Shaping a minibinder against a thioredoxin family protein

A tryptophan sits just ahead of the paired cysteines in our target, a thioredoxin family protein from Gammaproteobacteria. Its broad ring belongs to a loop, at a site that mixes hydrophobic side chains, charged ones and accessible backbone.

The target sequence: MKKTDSQRSHLQGATVEQTVSQPLKLIWFSAQWCGPCQHMAPIVEATADKYRNQIHTIKVDVNADPKLADDFQIRGIPTLVLMQDGAVIDRQVGATSQAELSQWLAQHLSNQQLPDQHLPAQQ

The starting design, a minibinder of 76 residues: SPDLEMLLRLKRENRRSIERFERMEKIAEGMGDPEKAEKYREMKEEAKEWYRRVLRREARRLGMSAEELEELIEAQ

A model of the two together, with the target as the first chain:
């Protein structure tokens, strides 16, 4: 039973999921009419691509999904909410630079235990 | 109060967006582009709707009516 975690699965994370935290989730609250949001969009998109294997990024338009914005008590946009294991672990209100966003995410990634770093040992 | 200062900042930022789309709507009308004018009008209305929704939610959290909260914000 215990050694079936070797190679069958192309889903290495699935075989040890209860021993690692889920990847971080980044929720970006924005709107089309929000000037700072529009300037931030390419920054968020580039950052989401850079961390695509470590962070799940979701864009939320506050007019299209106002209930979700209420649930997170969003008071201003743009707002970034960082979640892990169903809980908000940080948030950042207002526009940010690519360097600031990358540093903020890297800080949280270094605090997170690696969710599935055992995969390379699968060989 | 920190709540009123945050709401006043939100109101100012939201009004800035509304005014920008009012200008863009007028420019599009002047250029004879009714589809763009309508899009800018819609963005303006979305910005207004967002402010009203936040105001209502915050008023409920603070135990007052939205009208009372708006009066407090405007008294700043």
């Amino acid at each position: 039973m215990k050694k079936t975690d070797s190679q069958r699965s192309h889903l290495q994370g699935a075989t040890v999921e209860q021993t690692v935290s889920q990847p971080l989730k980044l929720i970006w609250f924005s709107a089309q009419w929000c000037g700072p949001c529009q300037h931030m969009a390419p920054i968020v998109e580039a950052t989401a691509d850079k961390y695509r294997n470590q962070i799940h990024t979701i864009k939320v338009d506050v007019n299209a999904d106002p209930k979700l914005a209420d649930d997170f008590q969003i008071r201003g946009i743009p707002t970034l909410v960082l979640m892990q294991d169903g809980a908000v672990i940080d948030r950042q209100v207002g526009a940010t630079s690519q360097a600031e966003l990358s540093q903020w995410l890297a800080q949280h990634l270094s605090n997170q235990q690696l969710p599935d770093q055992h995969l390379p040992a699968q060989q | 109060s920190p709540d009123l200062e945050m709401l006043l900042r939100l109101k100012r930022e939201n009004r800035r967006s509304i005014e920008r789309f009012e200008r863009m709507e007028k420019i599009a009308e002047g250029m004879g582009d009714p589809e763009k004018a309508e899009k800018y009008r819609e963005m303006k209305e979305e910005a207004k709707e967002w402010y009203r929704r936040v105001l209502r939610r915050e008023a409920r959290r603070l135990g007052m009516s939205a009208e009372e909260l708006e009066e407090l914000i405007e008294a700043q």

Every structure and outcome here comes from computed predictions of the interface, and none from measurement.

At the start, the binder's second helix lies against target W33 and runs past target N63, D70 and R75, while its first helix also reaches W33 and R75. Each variant is made from the best design so far, the parent, and compared with it.

Binder A47, on the second helix, rests against target W33. Would the binder bind better or worse after A47->V?

Result: Far worse, the prediction says. The variant has no reliable pose, perhaps because branched valine needs more room than the ring leaves.

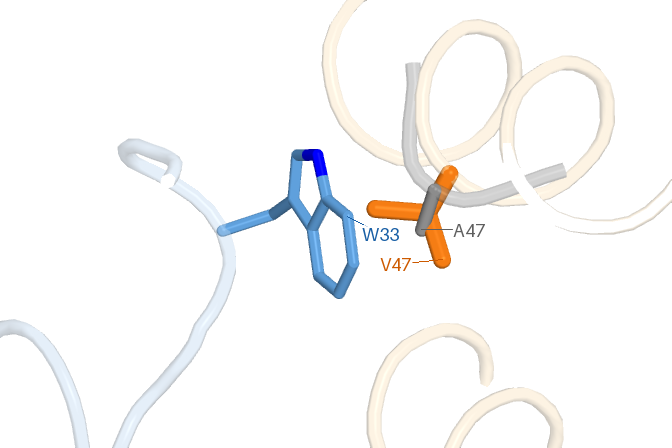
A47->V beside target W33, laid onto the parent's pose, with the old side chain gray, the new one orange and target residues blue. Here and below, any dashes link polar atoms that lie close in one sampled model; a bond that most other predictions lack is treated as absent in the text.

Binder R53, on the second helix, touches target P66 and forms a salt bridge with target D70. Would R53->H strengthen the binder's grip?

Result: Yes, it strengthens predicted binding, and H53 joins the parent. Histidine packs against both residues and hydrogen-bonds to D70. Binder W50 gains a hydrogen bond to the backbone of target R75, and binder V54 now meets that arginine. The shorter side chain may let the helix settle closer.

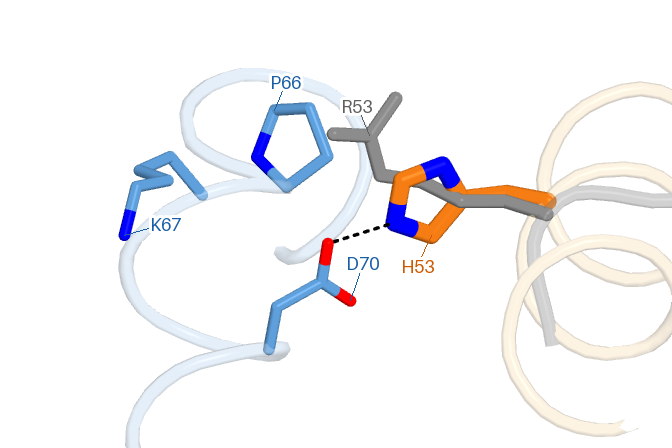
R53->H with target P66, K67 and D70.

Take binder V54, the next residue along, lying against target R75. Would V54->T count as an affinity-maturing mutation?

Result: No, it sharply erodes predicted affinity. Threonine hardly reaches R75, and both binder W50's hydrogen bond and binder E58's packing with that residue disappear. Since the shape is similar, the likely trouble is a hydroxyl where a methyl suited the arginine's hydrocarbon stem.

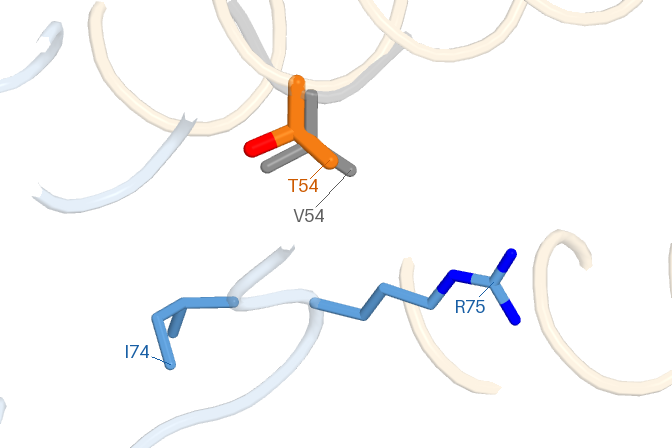
V54->T with target I74 and R75.

Suppose the same valine beside target R75 becomes a large aromatic residue. Is V54->W neutral as far as binding goes?

Result: No, it is predicted to be highly detrimental. No convincing complex emerges. Taken with threonine, this suggests that the position needs something both nonpolar and compact.

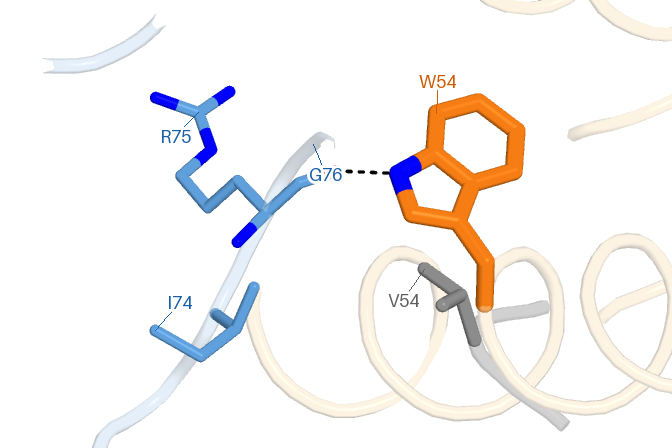
V54->W with target I74, R75 and G76.

Binder W50, on the second helix, contacts target W33, V62, A69 and I74 and hydrogen-bonds to the backbone of target R75. Would binding be better or worse after W50->F?

Result: Much worse, as modelled, with the binder's placement left uncertain. Phenylalanine is aromatic, but it covers less surface and lacks tryptophan's NH donor. Either loss could matter.

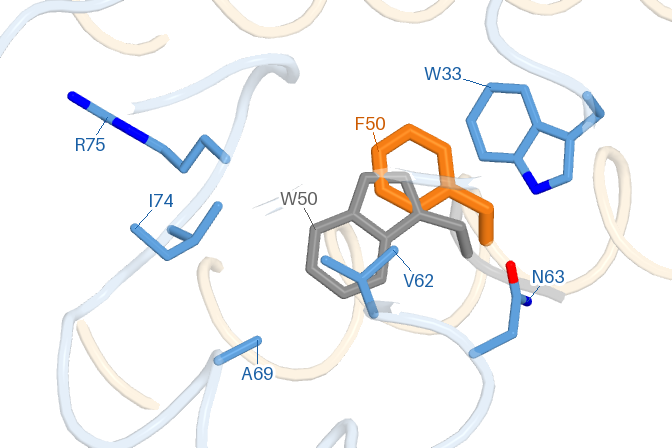
W50->F on the parent's pose, with target W33, V62, N63, A69, I74 and R75.

Binder K39, on the second helix, only grazes target Q32. Would K39->A tighten the hold on the target?

Result: No, it greatly weakens the predicted hold, and no dependable pose is found. So faint a contact does not explain so large a loss.

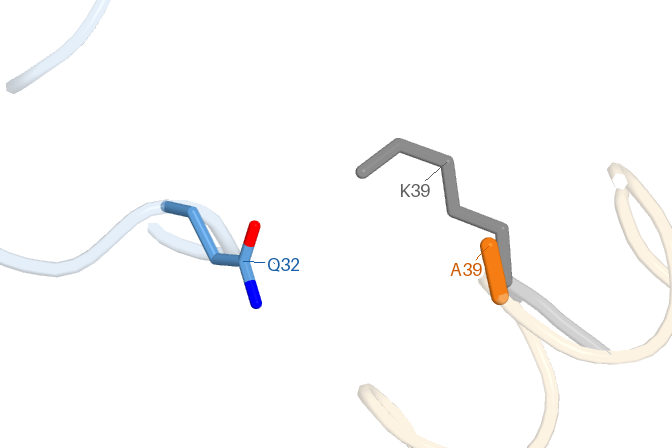
K39->A near target Q32, overlaid on the parent's pose.

Asparagine would keep that binder position near target Q32 polar, though uncharged. Would K39->N mature affinity?

Result: No, computed affinity falls steeply, again without a trustworthy pose. Both replacements remove a long, positive side chain, so its charge or reach may matter in a way the contacts do not reveal.

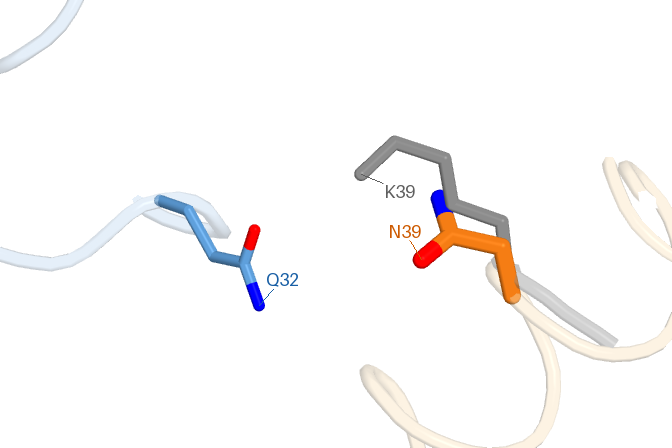
K39->N near target Q32, overlaid on the parent's pose.

Binder R57, on the second helix, lies against target D70 and Q73, forms a salt bridge with D70 and hydrogen-bonds to the backbone of target I74. Is R57->Q a neutral mutation?

Result: No, it is very damaging to predicted binding. The binder cannot be placed with confidence. Glutamine can donate hydrogen bonds, but it cannot form the salt bridge and may be too short to reach the backbone.

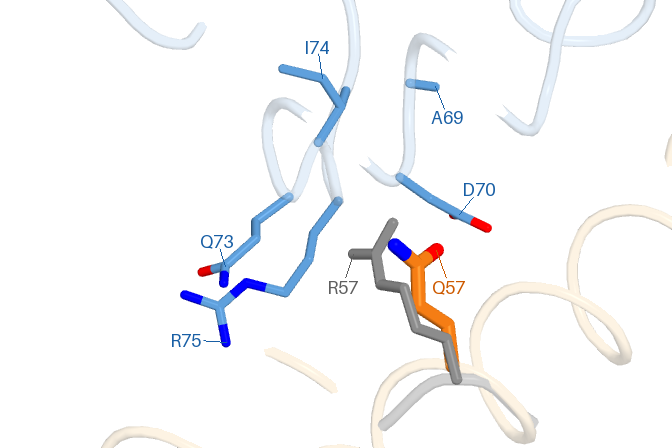
R57->Q on the parent's pose, with target A69, D70, Q73, I74 and R75.

Next door, binder E58 packs against target R75 and pairs with its charge. Would the binder do better or worse with E58->D?

Result: Worse, by prediction. Aspartate scarcely touches R75. Binder M6 also loses that arginine, and binder W50 loses its backbone hydrogen bond and its contact with target I74. Binder L10, N14 and E49 pick up target G76, W33 and N63 respectively, without making up the difference. The same charge on a shorter arm apparently shifts the fit.

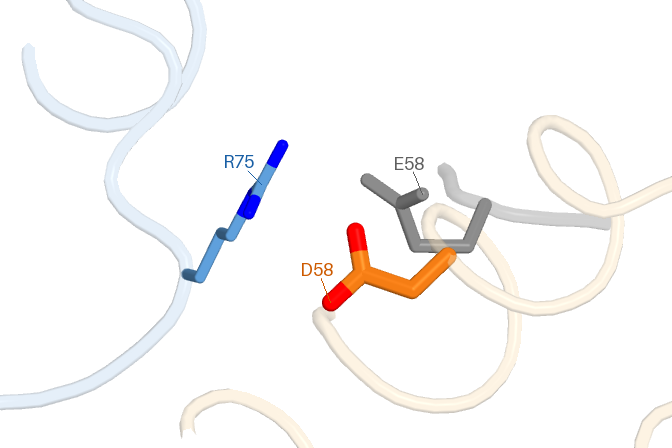
E58->D beside target R75.

Return to binder R57, which links target D70 with the backbone of target I74. Would R57->D strengthen the grip?

Result: No, the modelled grip is far weaker, and the pose is unresolved. Reversing the charge removes the salt bridge and probably sets up repulsion with D70.

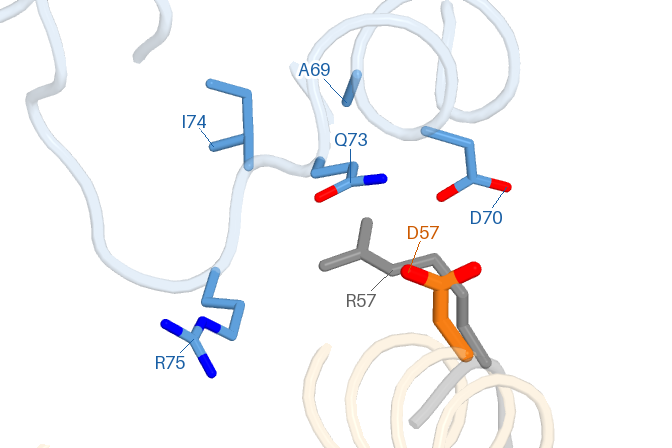
R57->D on the parent's pose, with target A69, D70, Q73, I74 and R75.

Binder W50 spans target W33, V62, A69 and I74 while donating a hydrogen bond, and glutamine is also a donor. Would W50->Q be an affinity-maturing mutation?

Result: No, expected affinity drops a long way, with no credible bound arrangement. Neither a smaller ring nor a flexible donor substitutes here, which suggests that tryptophan's combination of breadth and hydrogen bonding is what fits.

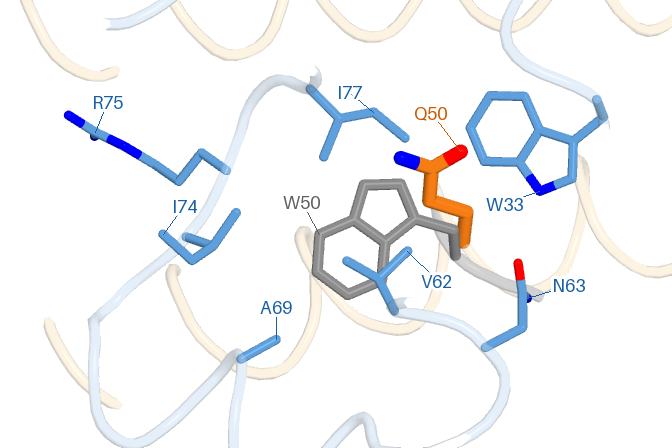
W50->Q on the parent's pose, with target W33, V62, N63, A69, I74, R75 and I77.

Over on the first helix, binder F21 leans on target W33. Is F21->N neutral for binding?

Result: No, it is predicted to be beneficial, and N21 is carried forward with H53. Asparagine still packs against W33 and adds a hydrogen bond to its backbone, the likely source of the gain. Even a hydrophobic target residue offers polar main-chain atoms.

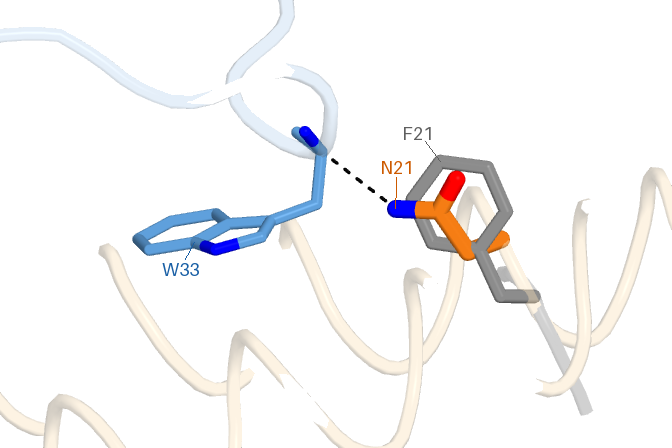
F21->N beside target W33.

Binder M6, early in the first helix, touches target R75. Would binding be better or worse after M6->Y?

Result: Worse, according to the prediction. Tyrosine keeps the contact and hydrogen-bonds to the backbone of R75. However, binder W50 loses its own bond there and its packing on target I74, while binder V54 parts from R75. The new bond seems to come at the expense of a better arrangement.

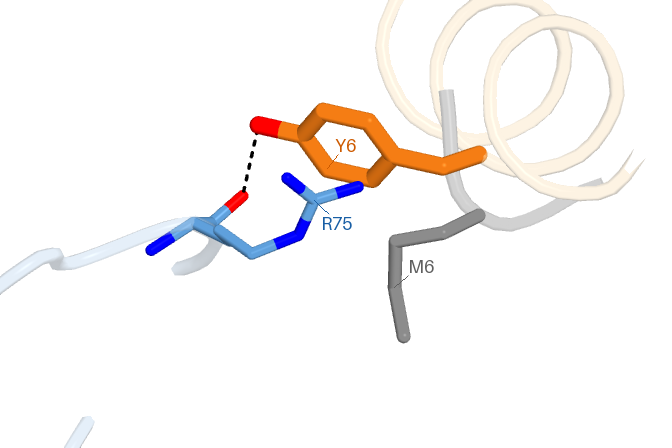
M6->Y beside target R75.

Binder M43, on the second helix, lies across target Q32 and W33. Would M43->V give a firmer grip?

Result: No, it weakens the predicted grip. Valine still touches both residues, but binder N21 loses its hydrogen bond to the W33 backbone. A short, branched side chain may change how this loop sits against the binder.

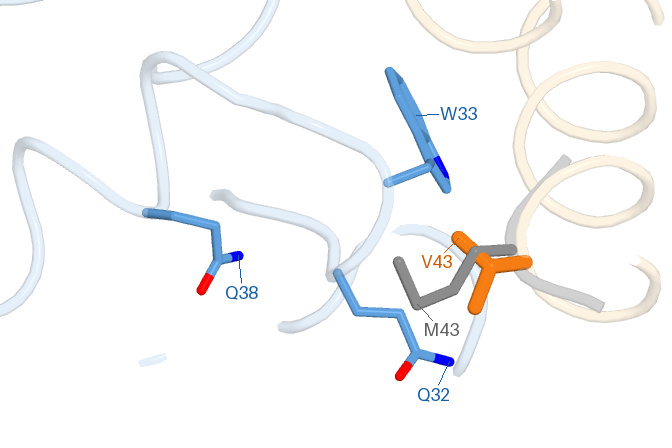
M43->V with target Q32, W33 and Q38.

Consider binder A47 again, where a ring could be offered to the ring of its contact, target W33. Would A47->W mature affinity?

Result: No, it severely erodes computed affinity, and no clear pose emerges. Valine and tryptophan both add bulk, so alanine's virtue is probably the space it leaves for W33.

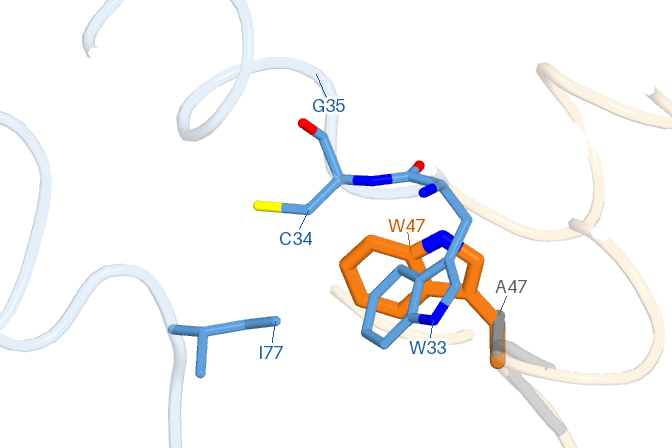
A47->W on the parent's pose, with target W33, C34, G35 and I77.

Binder E46, on the second helix, meets target N63 through packing and a backbone hydrogen bond. Is E46->P neutral as far as binding goes?

Result: Yes, about neutral in the prediction, and the parent keeps E46. Proline loses the packing but retains the hydrogen bond. Although proline often disturbs helices, it seems tolerated here, perhaps because that bond does not need the glutamate side chain.

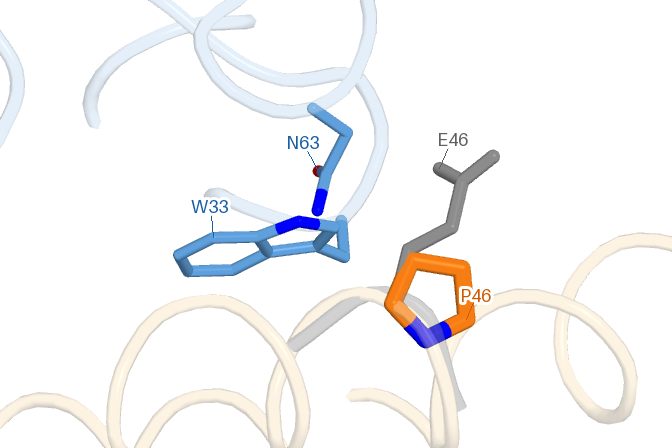
E46->P with target W33 and N63.

Binder R57 engages target D70, Q73 and I74, but it also sits near the like charge of target R75. Would the binder bind better or worse after R57->M?

Result: Far worse, as computed, with no settled pose. Methionine removes any repulsion, along with the salt bridge and the side-chain hydrogen bond. Glutamine, aspartate and methionine together point to a need for a long, positively charged donor.

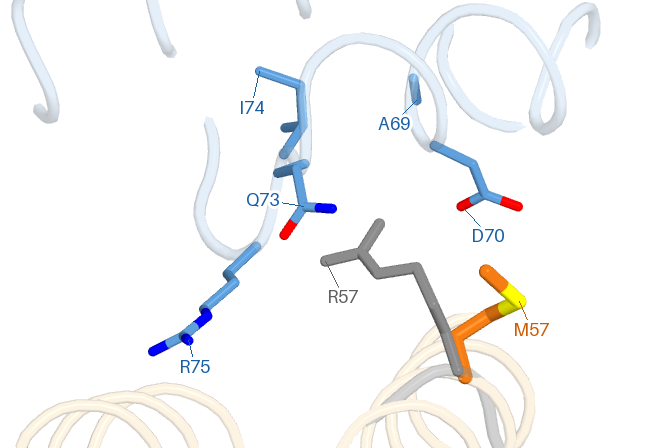
R57->M on the parent's pose, with target A69, D70, Q73, I74 and R75.

In the parent, S17 on the binder's first helix touches target W33, binder M43 covers target Q32 and W33, and binder E46 meets target N63. Would S17->N/M43->Y/E46->Q strengthen the grip?

Result: Yes, predicted binding strengthens, and all three mutations are kept. Binder N17 packs against target W33 and C34 and hydrogen-bonds to the backbone of target G35, which binder R20 now touches too. Binder Y43 and Q46 preserve their predecessors' contacts. Fuller engagement of the loop is a plausible reason, but no single mutation can take the credit.

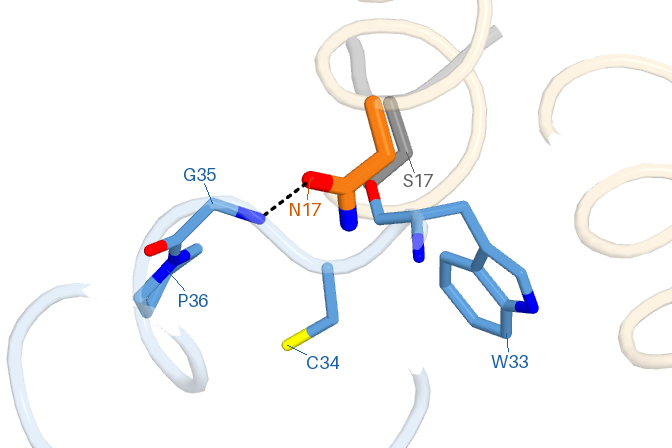
S17->N with target W33, C34, G35 and P36.

That variant is the best overall. It carries S17->N/F21->N/M43->Y/E46->Q/R53->H, has a confidently modelled interface and is predicted to bind far better than the starting design.

Its sequence: SPDLEMLLRLKRENRRNIERNERMEKIAEGMGDPEKAEKYREYKEQAKEWYRHVLRREARRLGMSAEELEELIEAQ

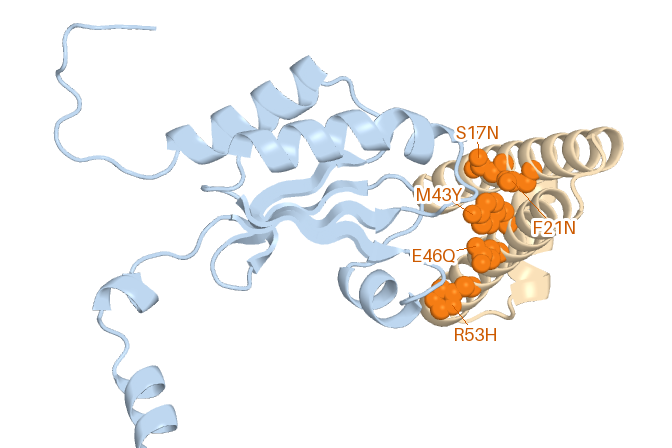
The whole final complex, with the target pale blue, the binder pale orange and side chains that differ from the start as orange spheres.

What, then, does this target want? The predictions favor a second helix built around binder W50, whose ring covers the hydrophobic patch and bonds to the backbone of target R75, and binder R57, which joins target D70 to the backbone of target I74. Around them, they prefer histidine to arginine at binder position 53, facing target P66 and D70. Beside target R75, they favor the binder's compact, nonpolar V54 and the full reach of its acidic E58.

Around target W33, the predictions favor a tiny side chain at binder position 47 and an asparagine at 21 that can bond to the loop's backbone. Binder N17, Y43 and Q46 are supported only as a set. Binder K39 is worth keeping, although its role is unexplained.

On the binder, they disfavor added bulk at 47 or 54, a hydroxyl at 54, valine at 43, tyrosine at 6, smaller substitutes at 50 or 58, and loss of the positive charge at 57. A new contact appears most useful when it leaves the existing ones in place.